# Designing a nanobody against a Lysinibacillus RyR domain-containing protein

Target, a RyR domain-containing protein from Lysinibacillus (possibly one domain of it): MNIELIAKICNNVTYEYCRSQCDFSEIIWDLVPDWQKETVINLVNFTLKNERTPEEMHEYWMAQMLEGGWVYGHIKDADLKTHPCIKQYEELQEYQRTKYKLIKAVVNSLF

Starting nanobody: QVQLVESGGGLVQPGRSLRLSCAASGYTTDDRYVAWYRQAPGKQRELVASIFPTDFTWYADSVKGRFTISRDNGKNTVYLQMNSLKPEDTAVYYCNVLGYPYWGQGTQVTVSS

Predicted complex (target, then binder):
């Protein structure tokens, strides 16, 4: 199975889910910038290599963002490098936590 | 009320080791994201190592394999073990907890012959 294809599916599933929750900040895969595609691919690989919990997946994603200079902000803004999910897993809203469960379900179904 | 106290710095020769400590008071570091940063003169503060609530760890490429972050929840303390020190590791080292703008005085590490 192609990792990039799995990452595309994960991105677009979470895109649609976030829209259902009135979060319109996500972008469909074909329009996602390369750096963000790489972030999703890395998360999929992290999830495939070992049994990962949603919290571990969030921590891995957050580590990539923090290394890139991203900080907490109410609005996702690539120019300011702010993101509303840069906080501890248990401080996320339920729909934000559910994104990781969806990614895990996709990965486990296609692996 | 919340204070972070860094300690363990010093002057050492290249190739030697140091262990830094970050002791918190007025706030627990148990189950929190805690990170070590460093700042060399004239440079911006940079992320060195992180430890997450699940004990997942992350390291900057420049220190990977040489530095180890760990915590002792019983002592409310986070450590940075620095092995194989190089002159470019010279900086003031700070610890920080995610979501709190608390910075201590830092601890100076100087690696020189």
């Amino acid at each position: 199975m192609n990792i990039e294809l799995i990452a595309k599916i994960c991105n677009n599933v979470t895109y649609e889910y976030c829209r259902s929750q009135c979060d319109f900040s996500e972008i469909i895969w074909d329009l996602v910038p390369d750096w963000q595609k790489e972030t999703v691919i890395n998360l999929v690989n992290f999830t495939l290599k070992n049994e990962r919990t949603p919290e571990e997946m969030h921590e891995y994603w957050m580590a990539q963002m923090l290394e890139g200079g991203w900080v907490y902000g109410h609005i996702k803004d690539a120019d300011l490098k702010t993101h509303p999910c840069i906080k501890q897993y248990e401080e996320l809203q339920e729909y934000q936590r559910t994104k990781y469960k969806l990614i895990k379900a996709v990965v486990n179904s296609l692996f | 009320q919340v204070q972070l106290v860094e300690s363990g710095g010093g002057l050492v020769q290249p190739g030697r080791s140091l262990r830094l400590s970050c002791a918190a008071s007025g706030y627990t570091t148990d189950d929190r994201y805690v990170a070590w940063y460093r700042q060399a003169p004239g440079k911006q503060r940079e992320l060195v190592a992180s430890i997450f609530p699940t004990d997942f760890t992350w390291y900057a490429d420049s220190v990977k394999g040489r530095f180890t972050i760990s915590r002792d929840n019983g002592k409310n303390t986070v450590y940075l073990q620095m092995n194989s020190l190089k002159p470019e590791d010279t900086a003031v080292y700070y610890c920080n907890v995610l979501g709190y703008p608390y910075w201590g005085q830092g601890t100076q590490v100087t690696v020189s012959s």

The site combined an acidic helical face (target E55 to E67, including the nonpolar M62, A63 and L66) with a loop carrying K87 and Q88, near E91. The nanobody's CDR2 lay along the helix, while CDR1 and CDR3 reached toward the loop.

All structures and binding outcomes here were computed, not measured. Numbering runs sequentially along each chain rather than by an antibody scheme. Every edit was to the nanobody, and each trial was compared with the reference, the best design up to then.

## CDR2 and the acidic helix

Trial 1 combined R32→N, T54→S, F56→Y and W58→Y. R32 had bonded to target Q88 and E91, while the other three lined the helix, with hydrogen bonds to E59 and E67. The variant was predicted to bind far more weakly. It had no reliable pose, so no edit could be singled out.

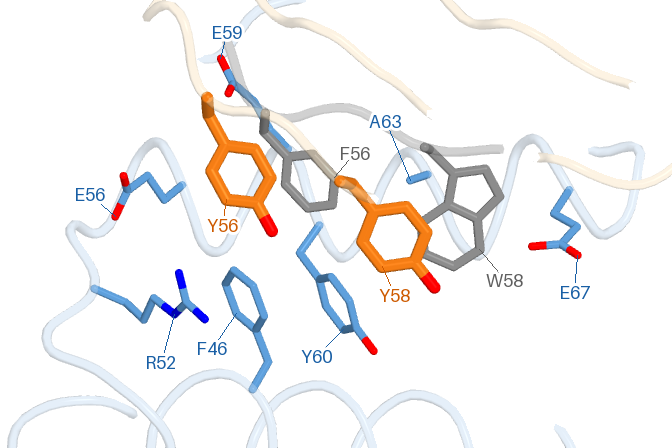
W58→Y and F56→Y near target E59, Y60, A63 and E67, with old side chains gray, new ones orange and target residues blue. Here and below, any dashes link polar atoms that lie close in one sampled model; the discussion ignores those that don't recur across predictions.

Trial 2 made one edit, T54→I. The threonine had rested against target E55, E56 and E59 and hydrogen-bonded to E59. The edit was computed to be strongly unfavorable, and the binding geometry became uncertain. Isoleucine probably cost a hydrogen bond while pushing nonpolar bulk among carboxylates.

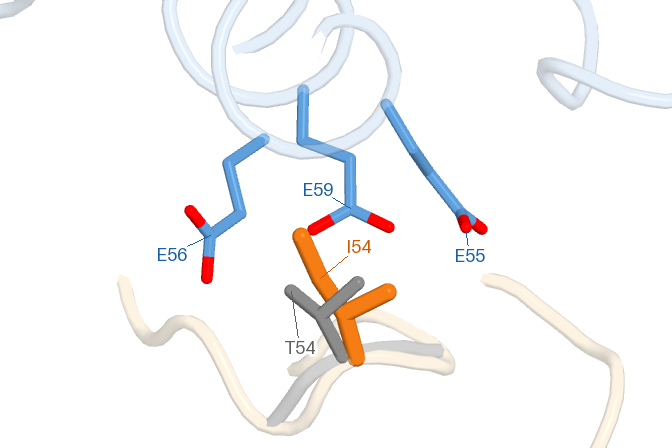
T54→I overlaid on the earlier pose, beside target E55, E56 and E59.

Trial 3 joined R32→Y, F56→L, W58→Y and P101→G. R32 had engaged target Q88 and E91, F56 had covered E59 and Y60, W58 had reached Y60, A63 and E67, and P101 had no steady partner. Much weaker binding was predicted, without a dependable complex. Losing the flat ring at 56 was one possible cause.

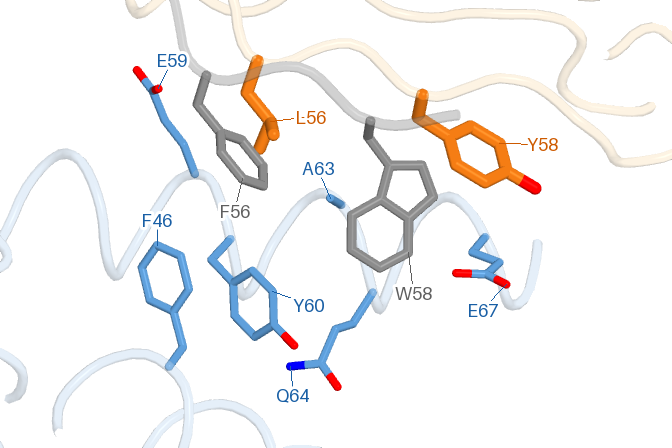
F56→L and W58→Y near target F46, E59, Y60, A63 and E67.

Trial 4 introduced P53→H, T54→Y, F56→Y and L98→D. P53 had only grazed the target, T54 and F56 had shared target E59, and L98 had leaned on M62 and K87. The set was computed to be very unfavorable, and its placement was unresolved. A bulky ring at 54 or a charge beside methionine could each have hurt.

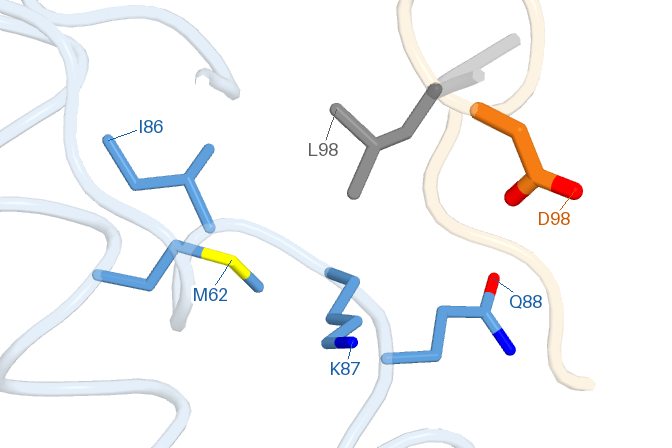
L98→D overlaid on the earlier pose, near target M62, I86, K87 and Q88.

## CDR3 and the target loops

Trial 5 tested G99→R, at a position with no steady target contact. This design was predicted to bind far more tightly and became the reference. R99 lay against target Y72, and nanobody L98 gained contact with L66, although D31 lost its backbone hydrogen bond to Q88 and R32 its salt bridge to E91. Arginine's long chain and flat, charged tip suit aromatic rings, so the added surface probably outweighed those losses.

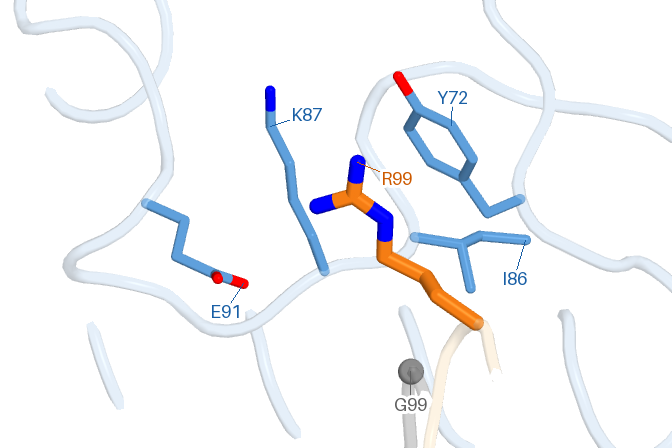
G99→R among target Y72, I86, K87 and E91.

Trial 6 applied Y27→V, F56→E, L98→I and R99→Y. Y27 had brushed target Q88, F56 had covered E59 and Y60, L98 had touched M62, L66 and K87, and R99 had met Y72. Predicted binding was far weaker, with no trustworthy pose. Glutamate beside E59 would invite repulsion, though removing the arginine may also have mattered.

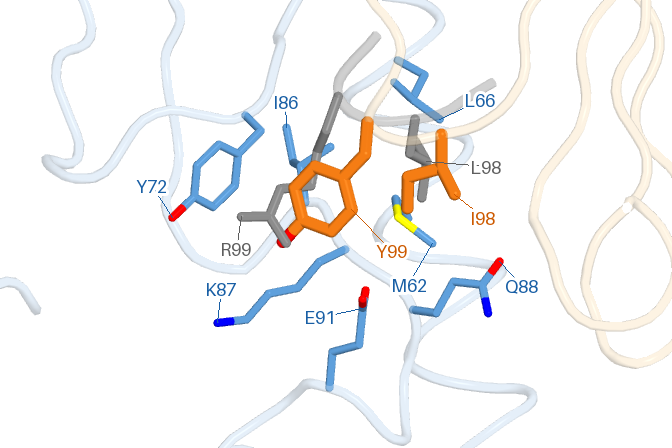
L98→I and R99→Y overlaid on the earlier pose, near target M62, L66, Y72 and K87.

Trial 7 comprised Y33→T, P53→A, F56→Y and R99→H. Y33 had contacted target L66 and, through its backbone, Q88. P53 was peripheral, F56 sat on E59 and Y60, and R99 on Y72. These edits were computed to be highly unfavorable and left no clear binding mode. Shorter side chains at 33 and 99 may have left gaps.

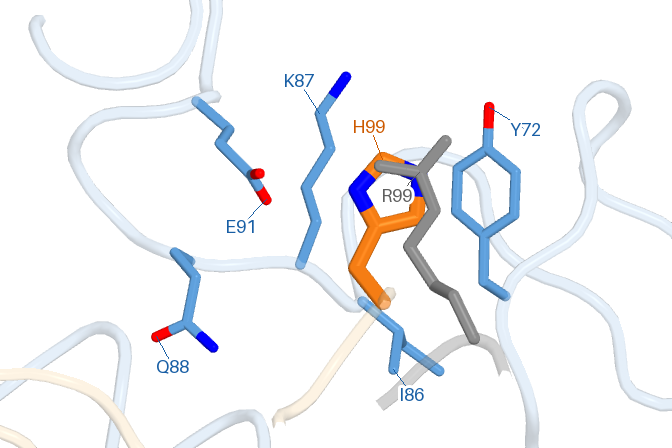
R99→H near target Y72, K87 and E91.

## The surface around M62 and L66

Trial 8 paired Y33→F with F52→Y. Y33 had touched target L66 and Q88, and F52 had spanned E59, M62 and A63. The pair was predicted to bind more tightly and was carried forward. Both rings kept their partners, and nanobody F56 additionally reached target F46. The complex may have settled more snugly, but the contacts did not reveal which edit helped.

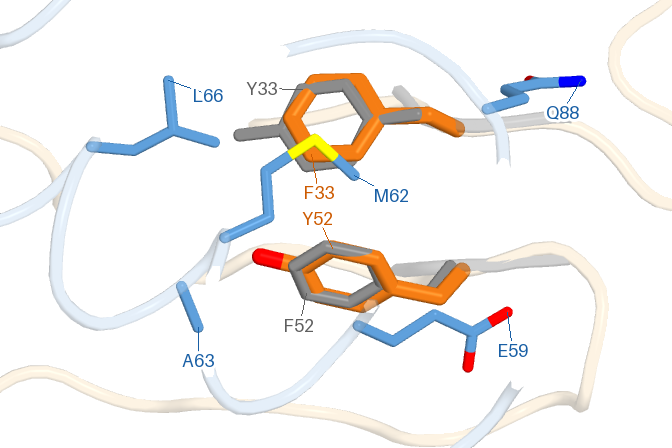
F52→Y and Y33→F beside target E59, M62, A63, L66 and Q88.

Trial 9 brought together R32→Y, T54→S, W58→Y and L98→P. In the reference, R32 touched target Q88, T54 the E55, E56 and E59 cluster, W58 both A63 and E67, and L98 the trio of M62, L66 and K87. The combination was computed to be favorable, and all four edits entered the reference.

Y32 only skimmed Q88, S54 kept the hydrogen bonds to E59, and Y58 added contact with Y60 and a hydrogen bond to E67. P98 retained L66 and formed a backbone-to-backbone hydrogen bond with Y72. Nanobody F33 gave up L66 and its backbone bond to Q88 but gained M62 and I86, while D31 regained its bond to Q88. Proline may have braced CDR3 and made room for F33, though no edit was isolated. The first three edits had all appeared in unfavorable sets, showing how little a group's outcome says about each member.

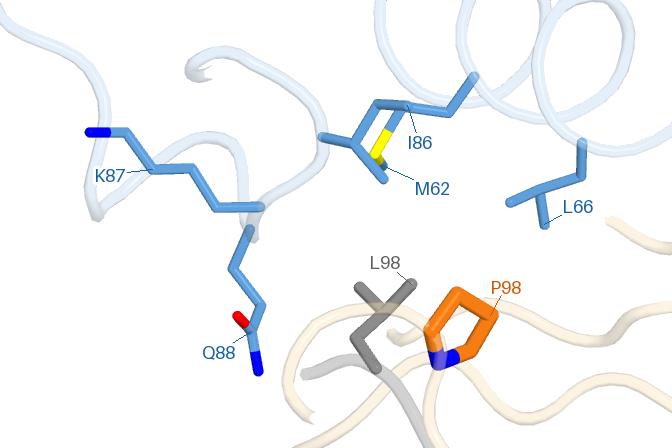
L98→P near target M62, L66, I86, K87 and Q88.

Trial 10 made D30→S, F33→Y, R99→G and P101→G. D30 had no steady partner, and F33 nestled among target M62, I86, K87 and Q88. R99 by now touched Y72 and K87 and formed a salt bridge with E91, while P101 met V71. The variant was predicted to bind much more weakly and could not be placed reliably. Two glycines plausibly stripped CDR3 of both contacts and stiffness.

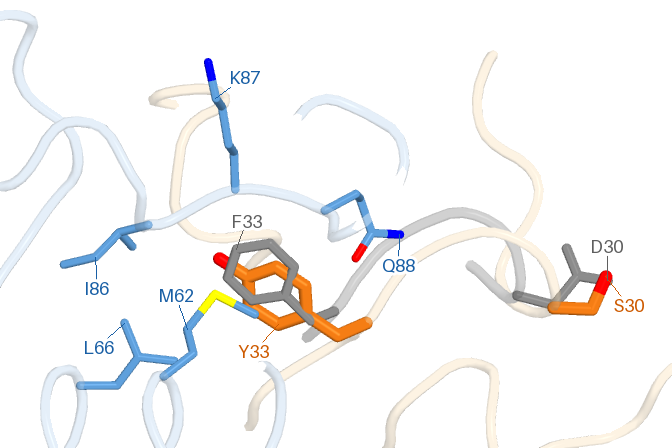
F33→Y and D30→S, with target M62, L66, I86, K87 and Q88.

Trial 11 coupled Y52→F, on target E59, M62 and A63, with R99→L, at Y72, K87 and E91. The computed effect was sharply unfavorable, with the pose in doubt. Leucine cannot form a salt bridge, and phenylalanine had served at 52 before, so the edit at 99 seemed the likelier cause.

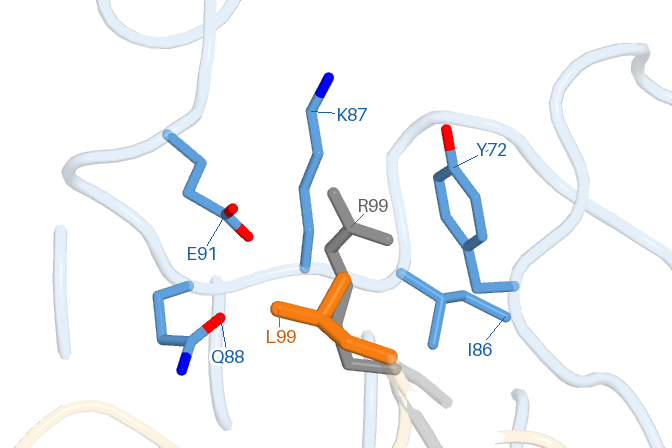
R99→L overlaid on the earlier pose, near target Y72, K87 and E91.

## The aromatic patch at F46 and Y60

Trial 12 changed only F56→R, where the ring had contacted target F46, E59 and Y60. Binding was predicted to be far weaker, and no convincing complex emerged. Although arginine might have paired with nearby glutamates, this spot apparently needed a nonpolar ring more than a complementary charge.

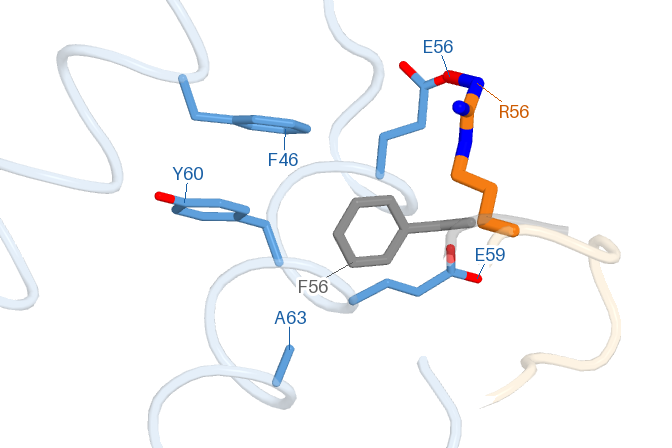
F56→R near target F46, E56, E59 and Y60.

Trial 13 combined P53→I and F56→Y. P53 had lightly touched target E55, E59 and Q88, and F56 had sat against F46, E59 and Y60. The pair was computed to be markedly unfavorable, with no settled orientation. The added hydroxyl may have fitted poorly, or losing proline may have reshaped CDR2.

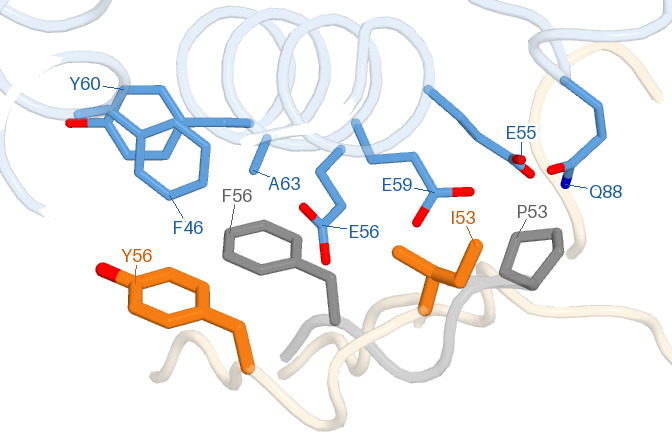
F56→Y and P53→I near target F46, E55, E59, Y60 and Q88.

## Position 52 and the surrounding loops

Trial 14 used Y32→N, Y52→F, P98→L and R99→L. Y32 had skimmed target Q88, Y52 had covered E59, M62 and A63, P98 had engaged L66 and Y72, and R99 had reached Y72, K87 and E91. The design was predicted to bind far more weakly, in no well-defined position. Replacing both CDR3 residues may have undone that loop's hold.

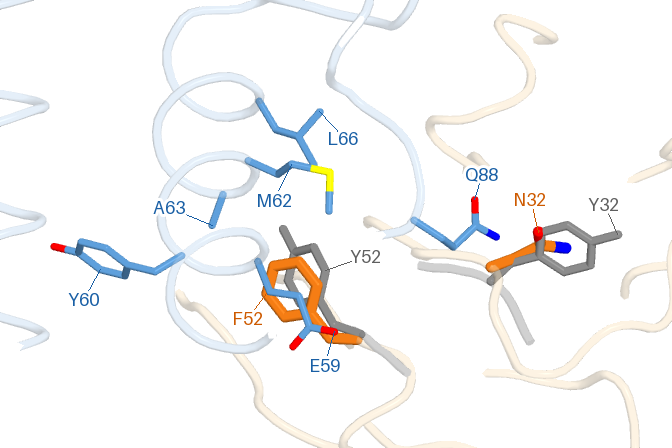
Y52→F and Y32→N overlaid on the earlier pose, near target E59, M62, A63 and Q88.

Trial 15 set Y52→W, over target E59, M62 and A63, alongside F56→R, at F46, E59 and Y60. Computation rated this strongly unfavorable and gave no credible pose. F56→R alone had done likewise, so tryptophan's own effect remained unknown.

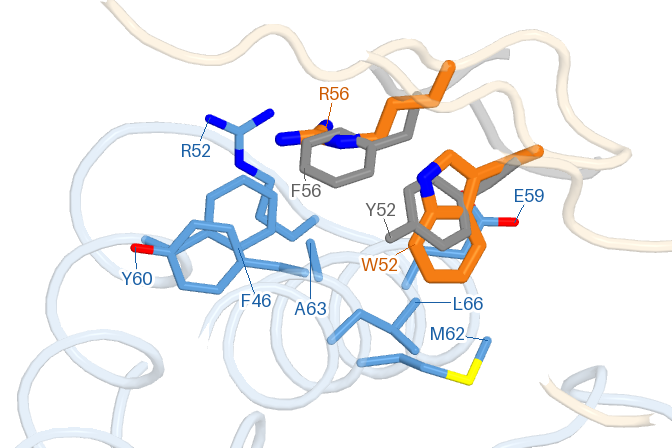
Y52→W and F56→R near target F46, E59, Y60, M62 and A63.

Trial 16 made F33→Y, Y52→F, R99→G and P101→G. F33 and Y52 had both touched target M62, R99 had engaged Y72, K87 and E91, and P101 had met V71. Much weaker binding was predicted, with the arrangement unresolved. The aromatic edits restored starting residues, but the surrounding contacts had since shifted, and the glycines probably loosened CDR3.

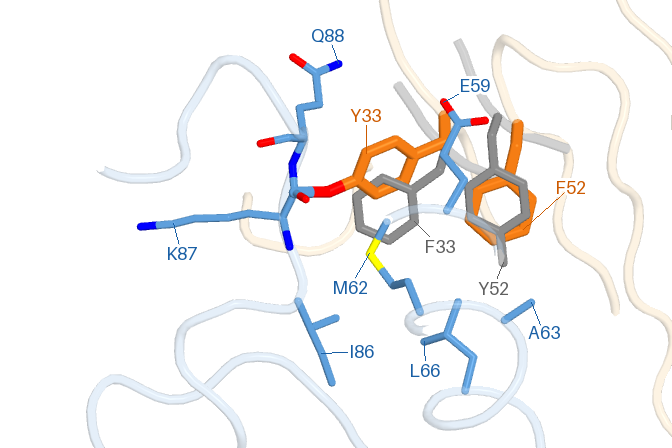
F33→Y and Y52→F near target E59, M62, A63, I86 and Q88.

## What the target wants

The best design came from trial 9 and carried R32→Y, Y33→F, F52→Y, T54→S, W58→Y, L98→P and G99→R. It was predicted to bind far more tightly than the start, with a confidently modelled interface.

Final nanobody: QVQLVESGGGLVQPGRSLRLSCAASGYTTDDYFVAWYRQAPGKQRELVASIYPSDFTYYADSVKGRFTISRDNGKNTVYLQMNSLKPEDTAVYYCNVPRYPYWGQGTQVTVSS

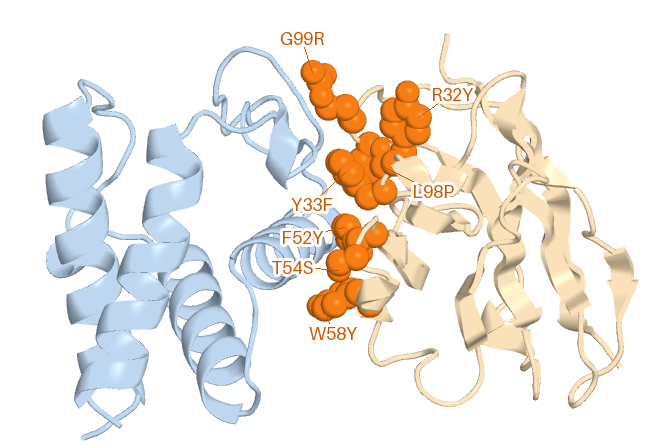
The final complex, with the target pale blue, the nanobody pale orange and side chains differing from the start as orange spheres.

Along the target helix, the predictions favored aromatic nanobody residues: Y52 over M62 and A63, F56 against F46 and Y60, and Y58 hydrogen-bonding to E67. Position 54 suited a small hydroxyl side chain, serine or threonine, for E59. Toward the target loops, they favored F33 against M62 and I86, P98 with its backbone bonded to Y72, and R99 reaching Y72, K87 and E91. Nanobody L47, P101 and the D31 backbone completed the interface.

The clearest edits to avoid were isoleucine at 54 and arginine at 56, each computed to be unfavorable alone. Every variant that replaced F56 or R99 was also predicted to bind far more weakly, though most carried other edits too.